# Editing a minibinder against a bacterial XRE family transcriptional regulator

The target, an XRE family transcriptional regulator: MFRATHTPPLSILLGDMFEKNPKKVAKHLGVTVATLKRWKAADHAPKAAMLALFYESRWGYSLLYTTAYNAETIARGLADSLQRTNDALRMRIARLEALGNFESANEPIWKAM

The starting binder: SDDVEEMVEFMRSNPDLFRKFLARFYRRILRARLGGELGDEDIDEAAERKARAFMENDRLMREFERKFAEEMRELMSQ

Computed backbone of the complex, before any changes:
């Protein structure tokens, strides 16, 4: 199979989408289900669609989750001399609840409570 | 040319798409964390604020872009 463009294969991105329903995926992309079907047959979509799919996939969420966790860790360290309770509480509660919803995340950022 | 570099440049050229992604990501996290305590409008406002703060932080953006390029390289080598 030849790749006709400078993008990842569409089939790989669709395989790791959190949303599997093609009607909902097409709605997210702002296209018809018929358009999505044509793209799947070609294994290629425009860069904007590929980027939108990447963002809503396990890869995109994992990247952002790890980046956001590192940012919170750095900010906490820089401001750590004072009032810490609310930020730590918010992050820990959300982390625990998110672990129930996101099983494949990069593991260094989760915390057991 | 480097296909990965083109995808990174395309991402940079579409900040509204990235901002919408960040806001959706933060809304999902915040709703899971605080959905019983905050209304949807408060969650939406907090998510938008976090998305803007992320994008205004040059170090975060550079780190995300680096990781994005690494992941694109992996995916494009399939």
């Amino acid at each position: 199979m030849f790749r006709a463009t400078h993008t990842p294969p569409l089939s790989i991105l669709l395989g790791d989408m959190f949303e599997k329903n093609p009607k909902k995926v097409a709605k997210h992309l702002g296209v018809t289900v018929a358009t999505l079907k044509r793209w799947k047959a070609a294994d290629h979509a425009p860069k904007a669609a590929m980027l939108a799919l990447f963002y809503e996939s396990r890869w995109g969420y994992s990247l952002l989750y790890t980046t956001a966790y590192n940012a919170e860790t750095i900010a906490r360290g820089l401001a750590d001399s004072l009032q810490r309770t609310n930020d730590a509480l918010r992050m820990r509660i959300a982390r625990l609840e998110a672990l129930g919803n996101f099983e494949s995340a990069n593991e260094p950022i989760w915390k057991a409570m | 040319s480097d296909d990965v570099e083109e995808m990174v440049e395309f991402m940079r050229s579409n900040p509204d798409l990235f901002r919408k992604f960040l806001a959706r990501f933060y809304r999902r996290i915040l709703r899971a964390r605080l959905g019983g305590e905050l209304g949807d409008e408060d969650i939406d406002e907090a998510a938008e604020r976090k998305a803007r703060a992320f994008m205004e932080n040059d170090r975060l953006m550079r780190e995300f872009e680096r990781k994005f390029a690494e992941e694109m390289r992996e995916l494009m080598s399939q």

None of these binders was made or tested; all structures and binding effects are predictions.

## The binder's second and fourth helices

Round 1 changed binder Phe25 to His and Lys67 to Leu. Phe25 had rested against target Tyr61, Leu64 and Tyr65, while Lys67 touched target Leu63 and hydrogen-bonded to Thr66. Checked in silico, the pair looked like a wash, and the starting design remained the template. His25 kept target Tyr61 and Leu64 but lost Tyr65, and Leu67 lay along target Leu63, Thr66 and Thr67. New nonpolar contact may have offset the losses.

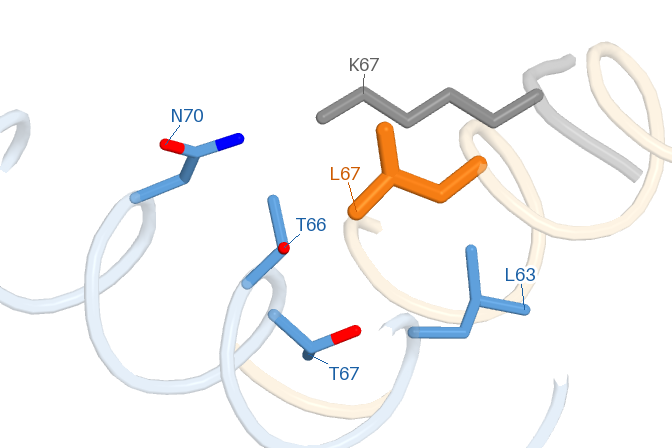
Lys67 to Leu near target Leu63, Thr66, Thr67 and Asn70, with the old side chain gray, the new one orange and target residues blue. These views use one predicted model apiece and draw its polar contacts as dashes; the text counts only contacts that most of the models share.

Round 2 took Phe18 to Trp and Phe21 to Lys. Both had touched target Tyr55, and Phe21 also covered Gly60, Tyr61 and Leu64. With these edits, the binder was likely far poorer than the template, and no reliable complex emerged. Extra bulk at 18 or a charge against that largely nonpolar patch could have been responsible.

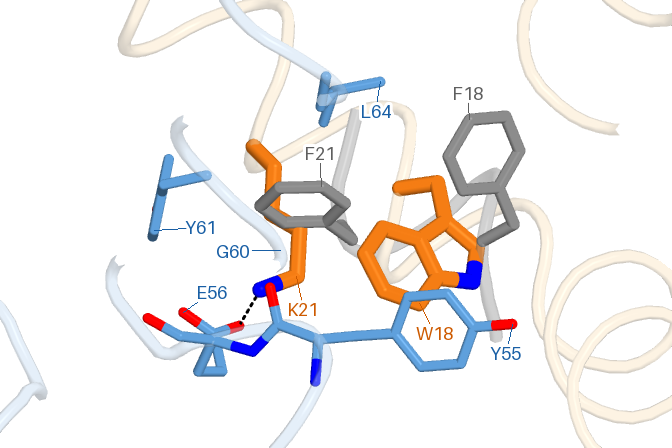
Phe21 to Lys and Phe18 to Trp, with target Tyr55, Glu56, Gly60, Tyr61 and Leu64.

Round 3 combined Glu6 to Ser in the first helix with Arg28 to Tyr and Glu63 to Ala. Glu6 had formed a salt bridge with target Lys47, Arg28 leaned on target Tyr61, and Glu63 grazed target Asn70. Introducing these edits decreased the predicted affinity. Ser6 hydrogen-bonded to target Lys47, Tyr28 found no lasting partner, and Ala63 only brushed target Thr67. Losing the charge pair or the arginine's contact plausibly explained the drop.

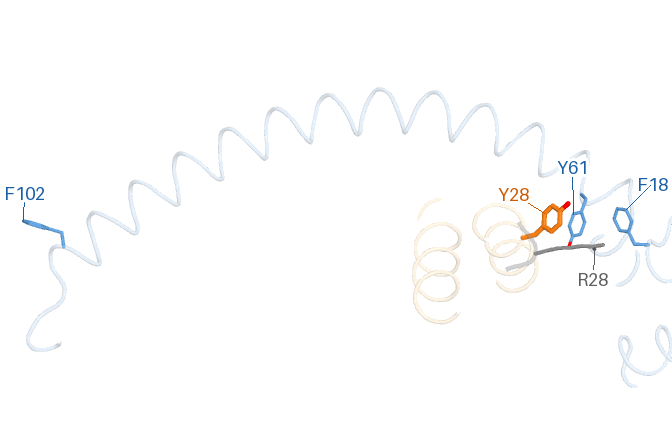
Arg28 to Tyr, with target Phe18, Tyr61 and Phe102.

Round 4 tried Leu17 to Lys, Phe18 to Trp and Lys67 to Glu. Leu17 had lain against target Leu51 and Tyr55, Phe18 against Tyr55, and Lys67 against Leu63 and Thr66. Versus the template, this variant was probably a much weaker binder. It could not be placed on the target with confidence. Trp18 had now appeared in two such variants, which made it a suspect, though either charge change could also have hurt.

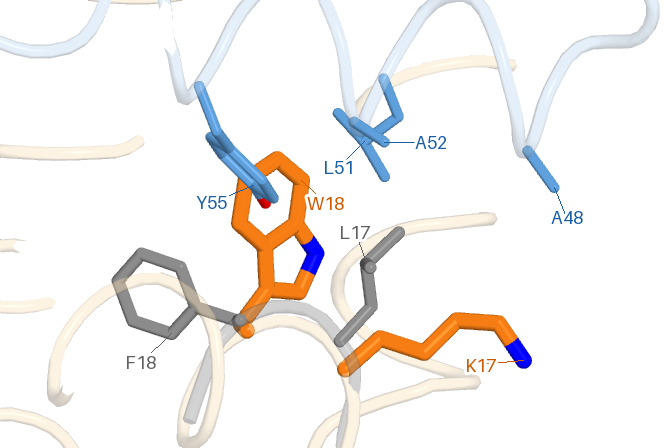
Leu17 to Lys and Phe18 to Trp, overlaid on the template's pose near target Ala48, Leu51, Ala52 and Tyr55.

Round 5 brought Leu17 to Gln and Ile29 to Glu. The leucine had touched target Leu51 and Tyr55, the isoleucine target Tyr65. The computed call was that binding went up, and this became the template. Gln17 kept both neighbors, while Glu29 kept target Tyr65 and added a hydrogen bond to Tyr61, a residue binder Phe21 no longer touched. A carboxylate pairs well with a tyrosine hydroxyl, so that bond may have helped, although neither edit was tried alone.

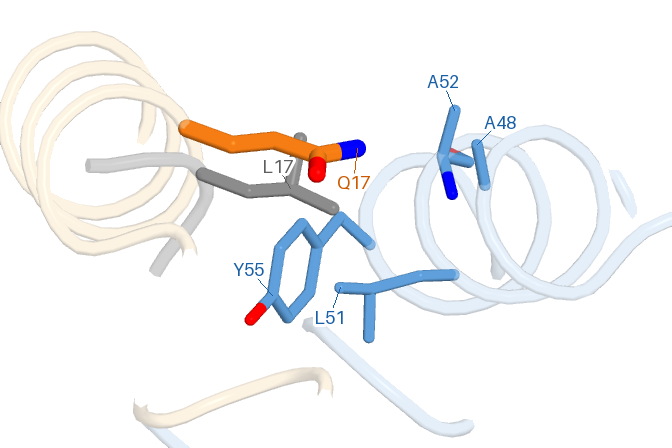
Leu17 to Gln, with target Ala48, Leu51, Ala52 and Tyr55.

## Around target Phe54, Tyr55 and Trp59

Round 6 paired Phe21 to Leu with Leu75 to Arg. Phe21 had been touching target Tyr55, Gly60 and Leu64, and Leu75 sat among target Pro8, Phe54 and Trp59. Judged against the template, the pair conferred greatly diminished predicted binding, with no dependable pose. Arginine may have been costly among those nonpolar rings, but its effect could not be separated from that of Leu21.

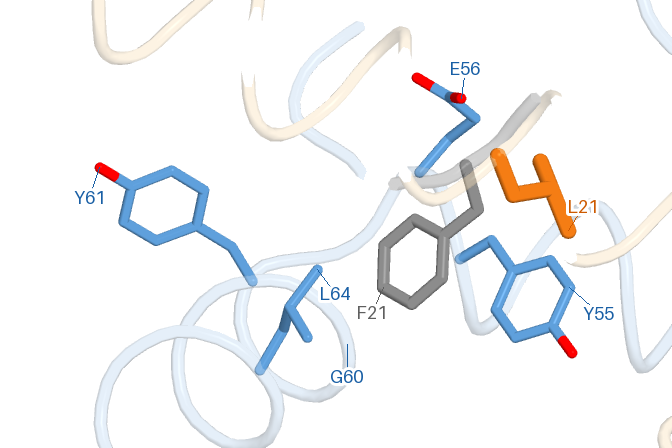
Phe21 to Leu, overlaid on the template's pose near target Tyr55, Glu56, Gly60, Tyr61 and Leu64.

Round 7 changed Tyr26 to Trp and Glu71 to Ile. Tyr26 had only skimmed target Ala68, whereas Glu71 lay against target Phe54 and hydrogen-bonded to Trp59. In silico, this looked like a major downgrade. The binding arrangement became uncertain, leaving no contacts to explain why. A larger ring at 26 or a beta-branched residue in the helix at 71 might have disturbed the fit.

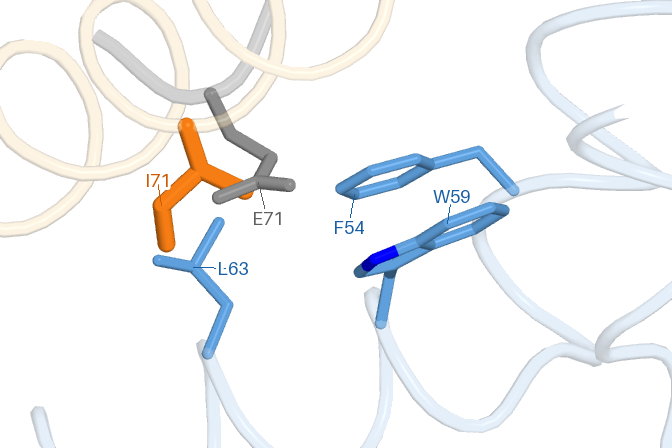
Glu71 to Ile, overlaid on the template's pose near target Phe54, Trp59 and Leu63.

Round 8 made the edits Met7 to Tyr, Phe25 to Glu and Phe64 to Ile. Met7 had touched target Lys47; Phe25, target Tyr61, Leu64 and Tyr65; and Phe64, target Leu63, Leu64 and Thr67. Together they likely made a far poorer binder, for which no trustworthy complex was found. Removing both rings around target Leu64, and putting a charge in place of one, may have broken up a hydrophobic cluster.

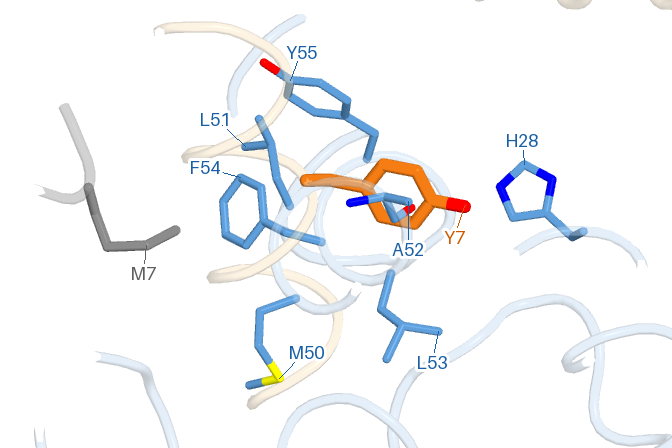
Met7 to Tyr, overlaid on the template's pose with target His28 and the stretch from Met50 to Tyr55.

Round 9 took Ser13 to Glu, Leu34 to Tyr and Glu71 to Arg. Of the original residues, only Glu71 had consistently met the target, at Phe54 and Trp59. Introducing the set left predicted affinity essentially unchanged, so the template stayed. Glu13 and Tyr34 remained off the interface, and Arg71 touched both target rings without the hydrogen bond. Elsewhere, binder Glu6 lost a hydrogen bond to target His6, and binder Met11 lost target Leu51. Position 71 apparently did not need an acid.

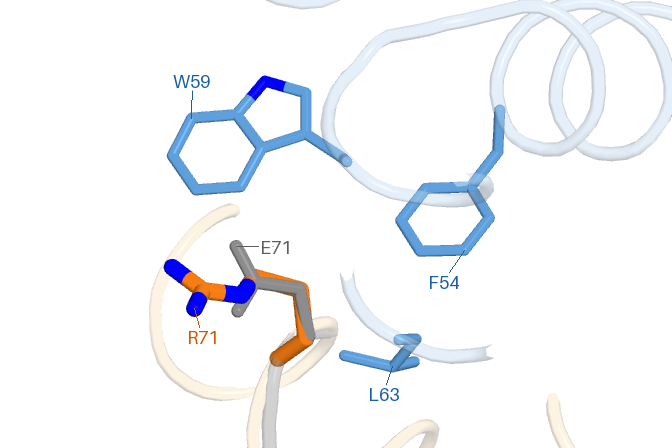
Glu71 to Arg, with target Phe54, Trp59 and Leu63.

Round 10 tried Gln17 to Thr and Glu71 to Leu. Gln17 had contacted target Leu51 and Tyr55, and Glu71 target Phe54 and Trp59. Against the template, the variant was probably an equally good binder, and it was not kept. Thr17 retained only target Tyr55, Leu71 lay on both rings, and binder Leu75 slipped off target Phe54. Since leucine was tolerated, a nonpolar residue at 71 seemed insufficient to explain round 7.

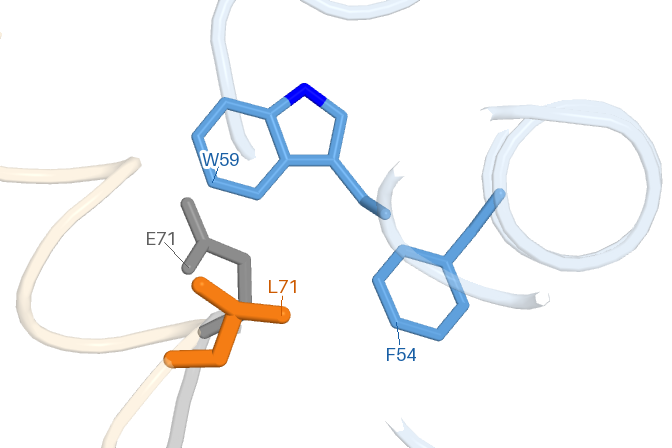
Glu71 to Leu, with target Phe54 and Trp59.

## From target Glu56 to Ile74

Round 11 combined Arg24 to Lys with Phe64 to Arg. Arg24 had made a salt bridge with target Glu56, and Phe64 covered target Leu63, Leu64 and Thr67. Here the prediction was that binding went sharply down, with no convincing docked structure. Lysine preserved the charge at 24, so placing arginine against the target's leucines seemed the likelier cause.

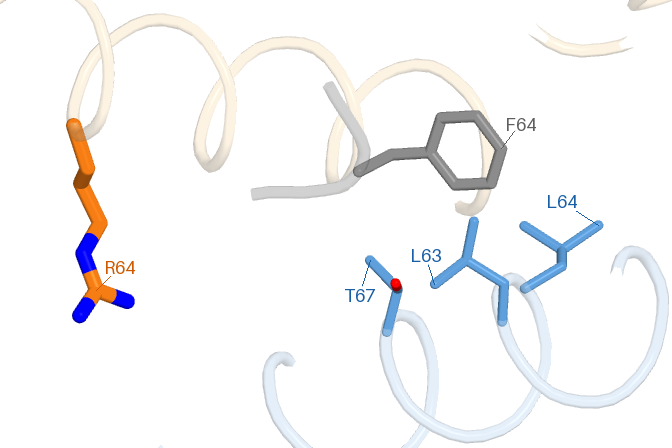
Phe64 to Arg, overlaid on the template's pose near target Leu63, Leu64 and Thr67.

Round 12 changed Arg24 to His, Arg28 to Tyr and Arg59 to Gln. These arginines had, respectively, paired with target Glu56, leaned on Tyr61 and grazed Ile74. Relative to the template, the edits conferred much weaker modelled binding, and the complex was left unresolved. Histidine is shorter and mostly neutral, so it probably could not sustain the salt bridge, and Tyr28 had already accompanied a decline in round 3.

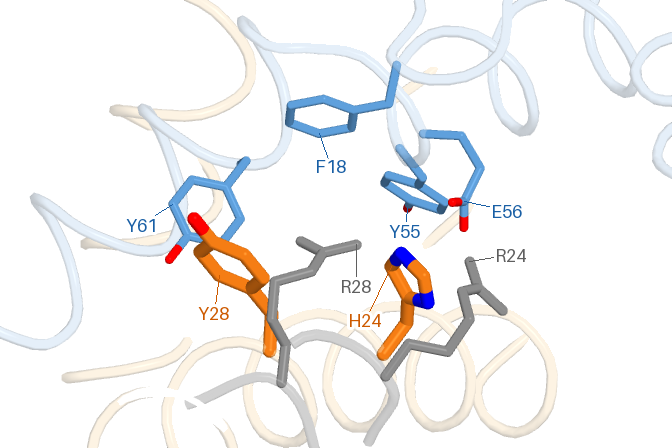
Arg28 to Tyr and Arg24 to His, overlaid on the template's pose near target Phe18, Tyr55, Glu56 and Tyr61.

## The ends and middle of the interface

Round 13 brought Asp3 to Pro, Phe21 to Ser and Glu71 to Lys. Asp3 had hydrogen-bonded to target Thr5 and touched His6; Phe21 met target Tyr55, Gly60 and Leu64; and Glu71 met target Phe54 and Trp59. Checked in silico, this looked like an upgrade, and it became the template. Pro3 kept target His6, Ser21 kept only Tyr55, and Lys71 lay against both rings. Binder Phe25 and Arg33 reached target Tyr69, binder Leu60 moved from target Ala71 to Thr67, and binder Phe54 left target Leu64. These contacts did not readily explain the gain, though a small residue at 21 may have let the helices settle differently.

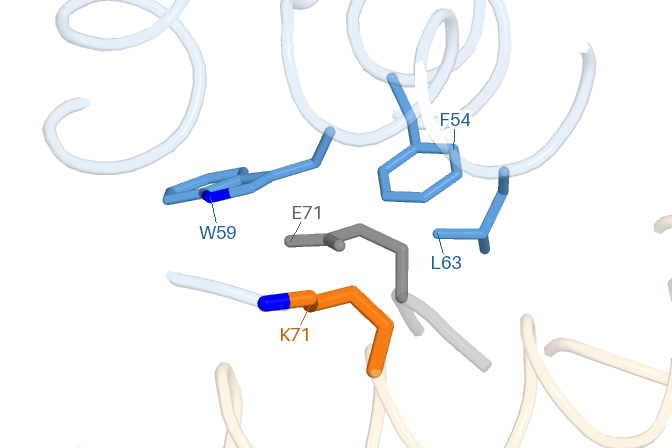
Glu71 to Lys, with target Phe54, Trp59 and Leu63.

Round 14 took binder Phe54 to Ile and Leu75 to Tyr. The phenylalanine had rested on target Thr67 and Ala68, the leucine on target Pro8 and Trp59. The result was likely a better binder, and it took over as the template. Ile54 touched target Thr67 and Ala71, and Tyr75 spread across target Pro8, Ile12, Leu13 and Phe54. Binder Lys50 gained a salt bridge with target Glu72, and binder Leu60 gained target Asn70 and Ala71. The contacts with target Tyr69 disappeared, as did that between binder Glu29 and target Tyr65. Fuller coverage of a hydrophobic patch and the new charge pair may both have contributed.

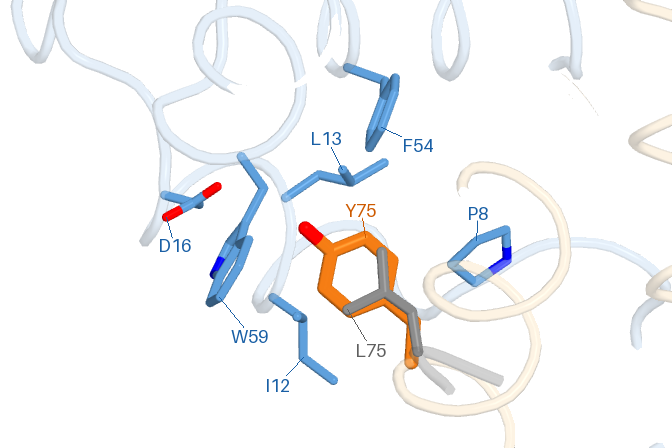
Leu75 to Tyr, with target Pro8, Ile12, Leu13, Asp16, Phe54 and Trp59.

Round 15 tried Lys50 to His, Leu60 to Ile and Phe64 to Glu. Lys50 had paired with target Glu72, Leu60 touched target Asn70, Ala71 and Ile74, and Phe64 lay on target Leu63 and Leu64. Introducing these edits greatly decreased the predicted affinity, and no pose could be trusted. A carboxylate against leucines was a plausible cause, perhaps compounded by losing the salt bridge.

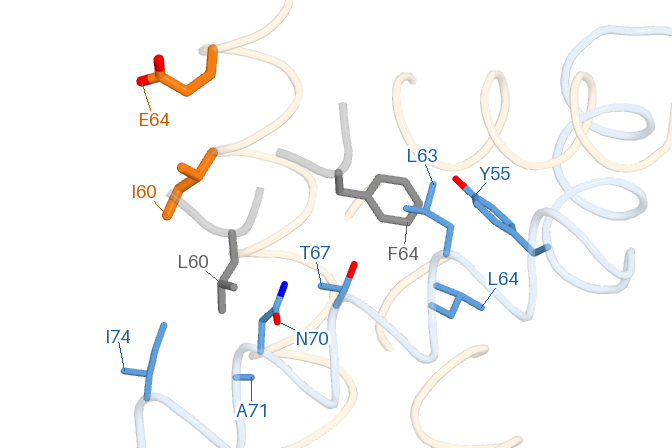
Leu60 to Ile and Phe64 to Glu, overlaid on the template's pose near target Tyr55, Leu63, Leu64, Thr67, Asn70, Ala71 and Ile74.

Round 16 changed Phe10 to Trp, Phe18 to Val and Phe25 to Val. Phe10 had touched target Lys47, Ala48 and Leu51; Phe18, target Tyr55; and Phe25, target Tyr61, Leu64, Tyr65 and Ala68. Versus the template, this was probably a far weaker binder, with no credible placement on the target. The valines may have left gaps where rings had been, or the tryptophan may have crowded its site.

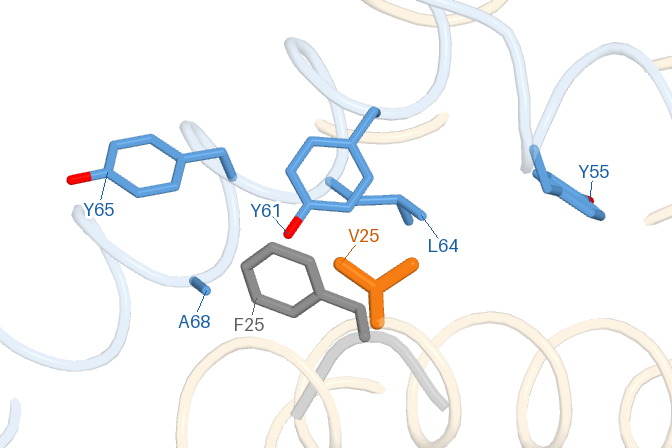
Phe25 to Val, overlaid on the template's pose near target Tyr55, Tyr61, Leu64, Tyr65 and Ala68.

## The whole interface

The best design came from round 14 and carried the edits of rounds 5, 13 and 14. It was predicted to bind far better than the starting design, through a confidently modelled interface.

Its sequence: SDPVEEMVEFMRSNPDQFRKSLARFYRRELRARLGGELGDEDIDEAAERKARAIMENDRLMREFERKFAEKMREYMSQ

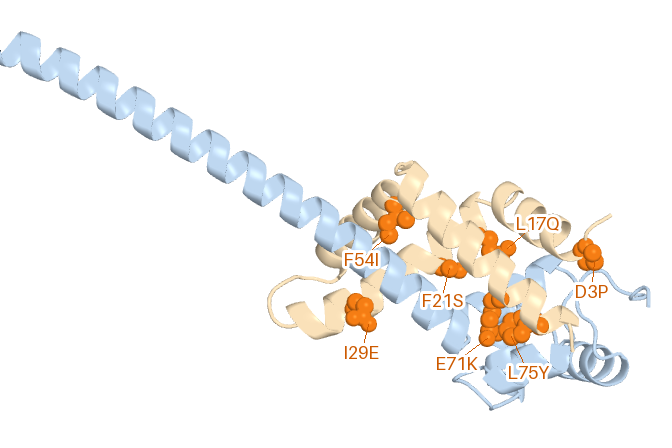
The final complex, with the target pale blue, the binder pale orange and side chains that differ from the start as orange spheres.

The predictions favored a broad hydrophobic face. Binder Phe10, Phe18, Phe25, Phe64 and Phe68 covered target Leu51, Phe54, Tyr55, Tyr61, Leu63 and Leu64. Every variant that replaced Phe18 or Phe64 fared much worse, and at 25 only histidine, another ring, was tolerated. At one end, binder Met72, Tyr75 and Met76 gathered around target Pro8, with the tyrosine reaching Ile12 and Leu13. At the other, binder Ile54 and Leu60 met target Ala71.

Around that face, the predictions favored matched polar partners: binder Glu6 with target Lys47, binder Arg24 and Arg28 with target Glu56, binder Lys50 with target Glu72, binder Glu29 with target Tyr61, and binder Gln17 with the backbone of target Ala48. Binder position 21 could be as small as serine, and 71 accepted glutamate, lysine, arginine or leucine beside target Trp59.

They argued against charges at binder positions 25, 64 and 75, resizing Phe18, and replacing Arg24 or Arg28. Because edits always came in groups, each preference remained an inference about its position.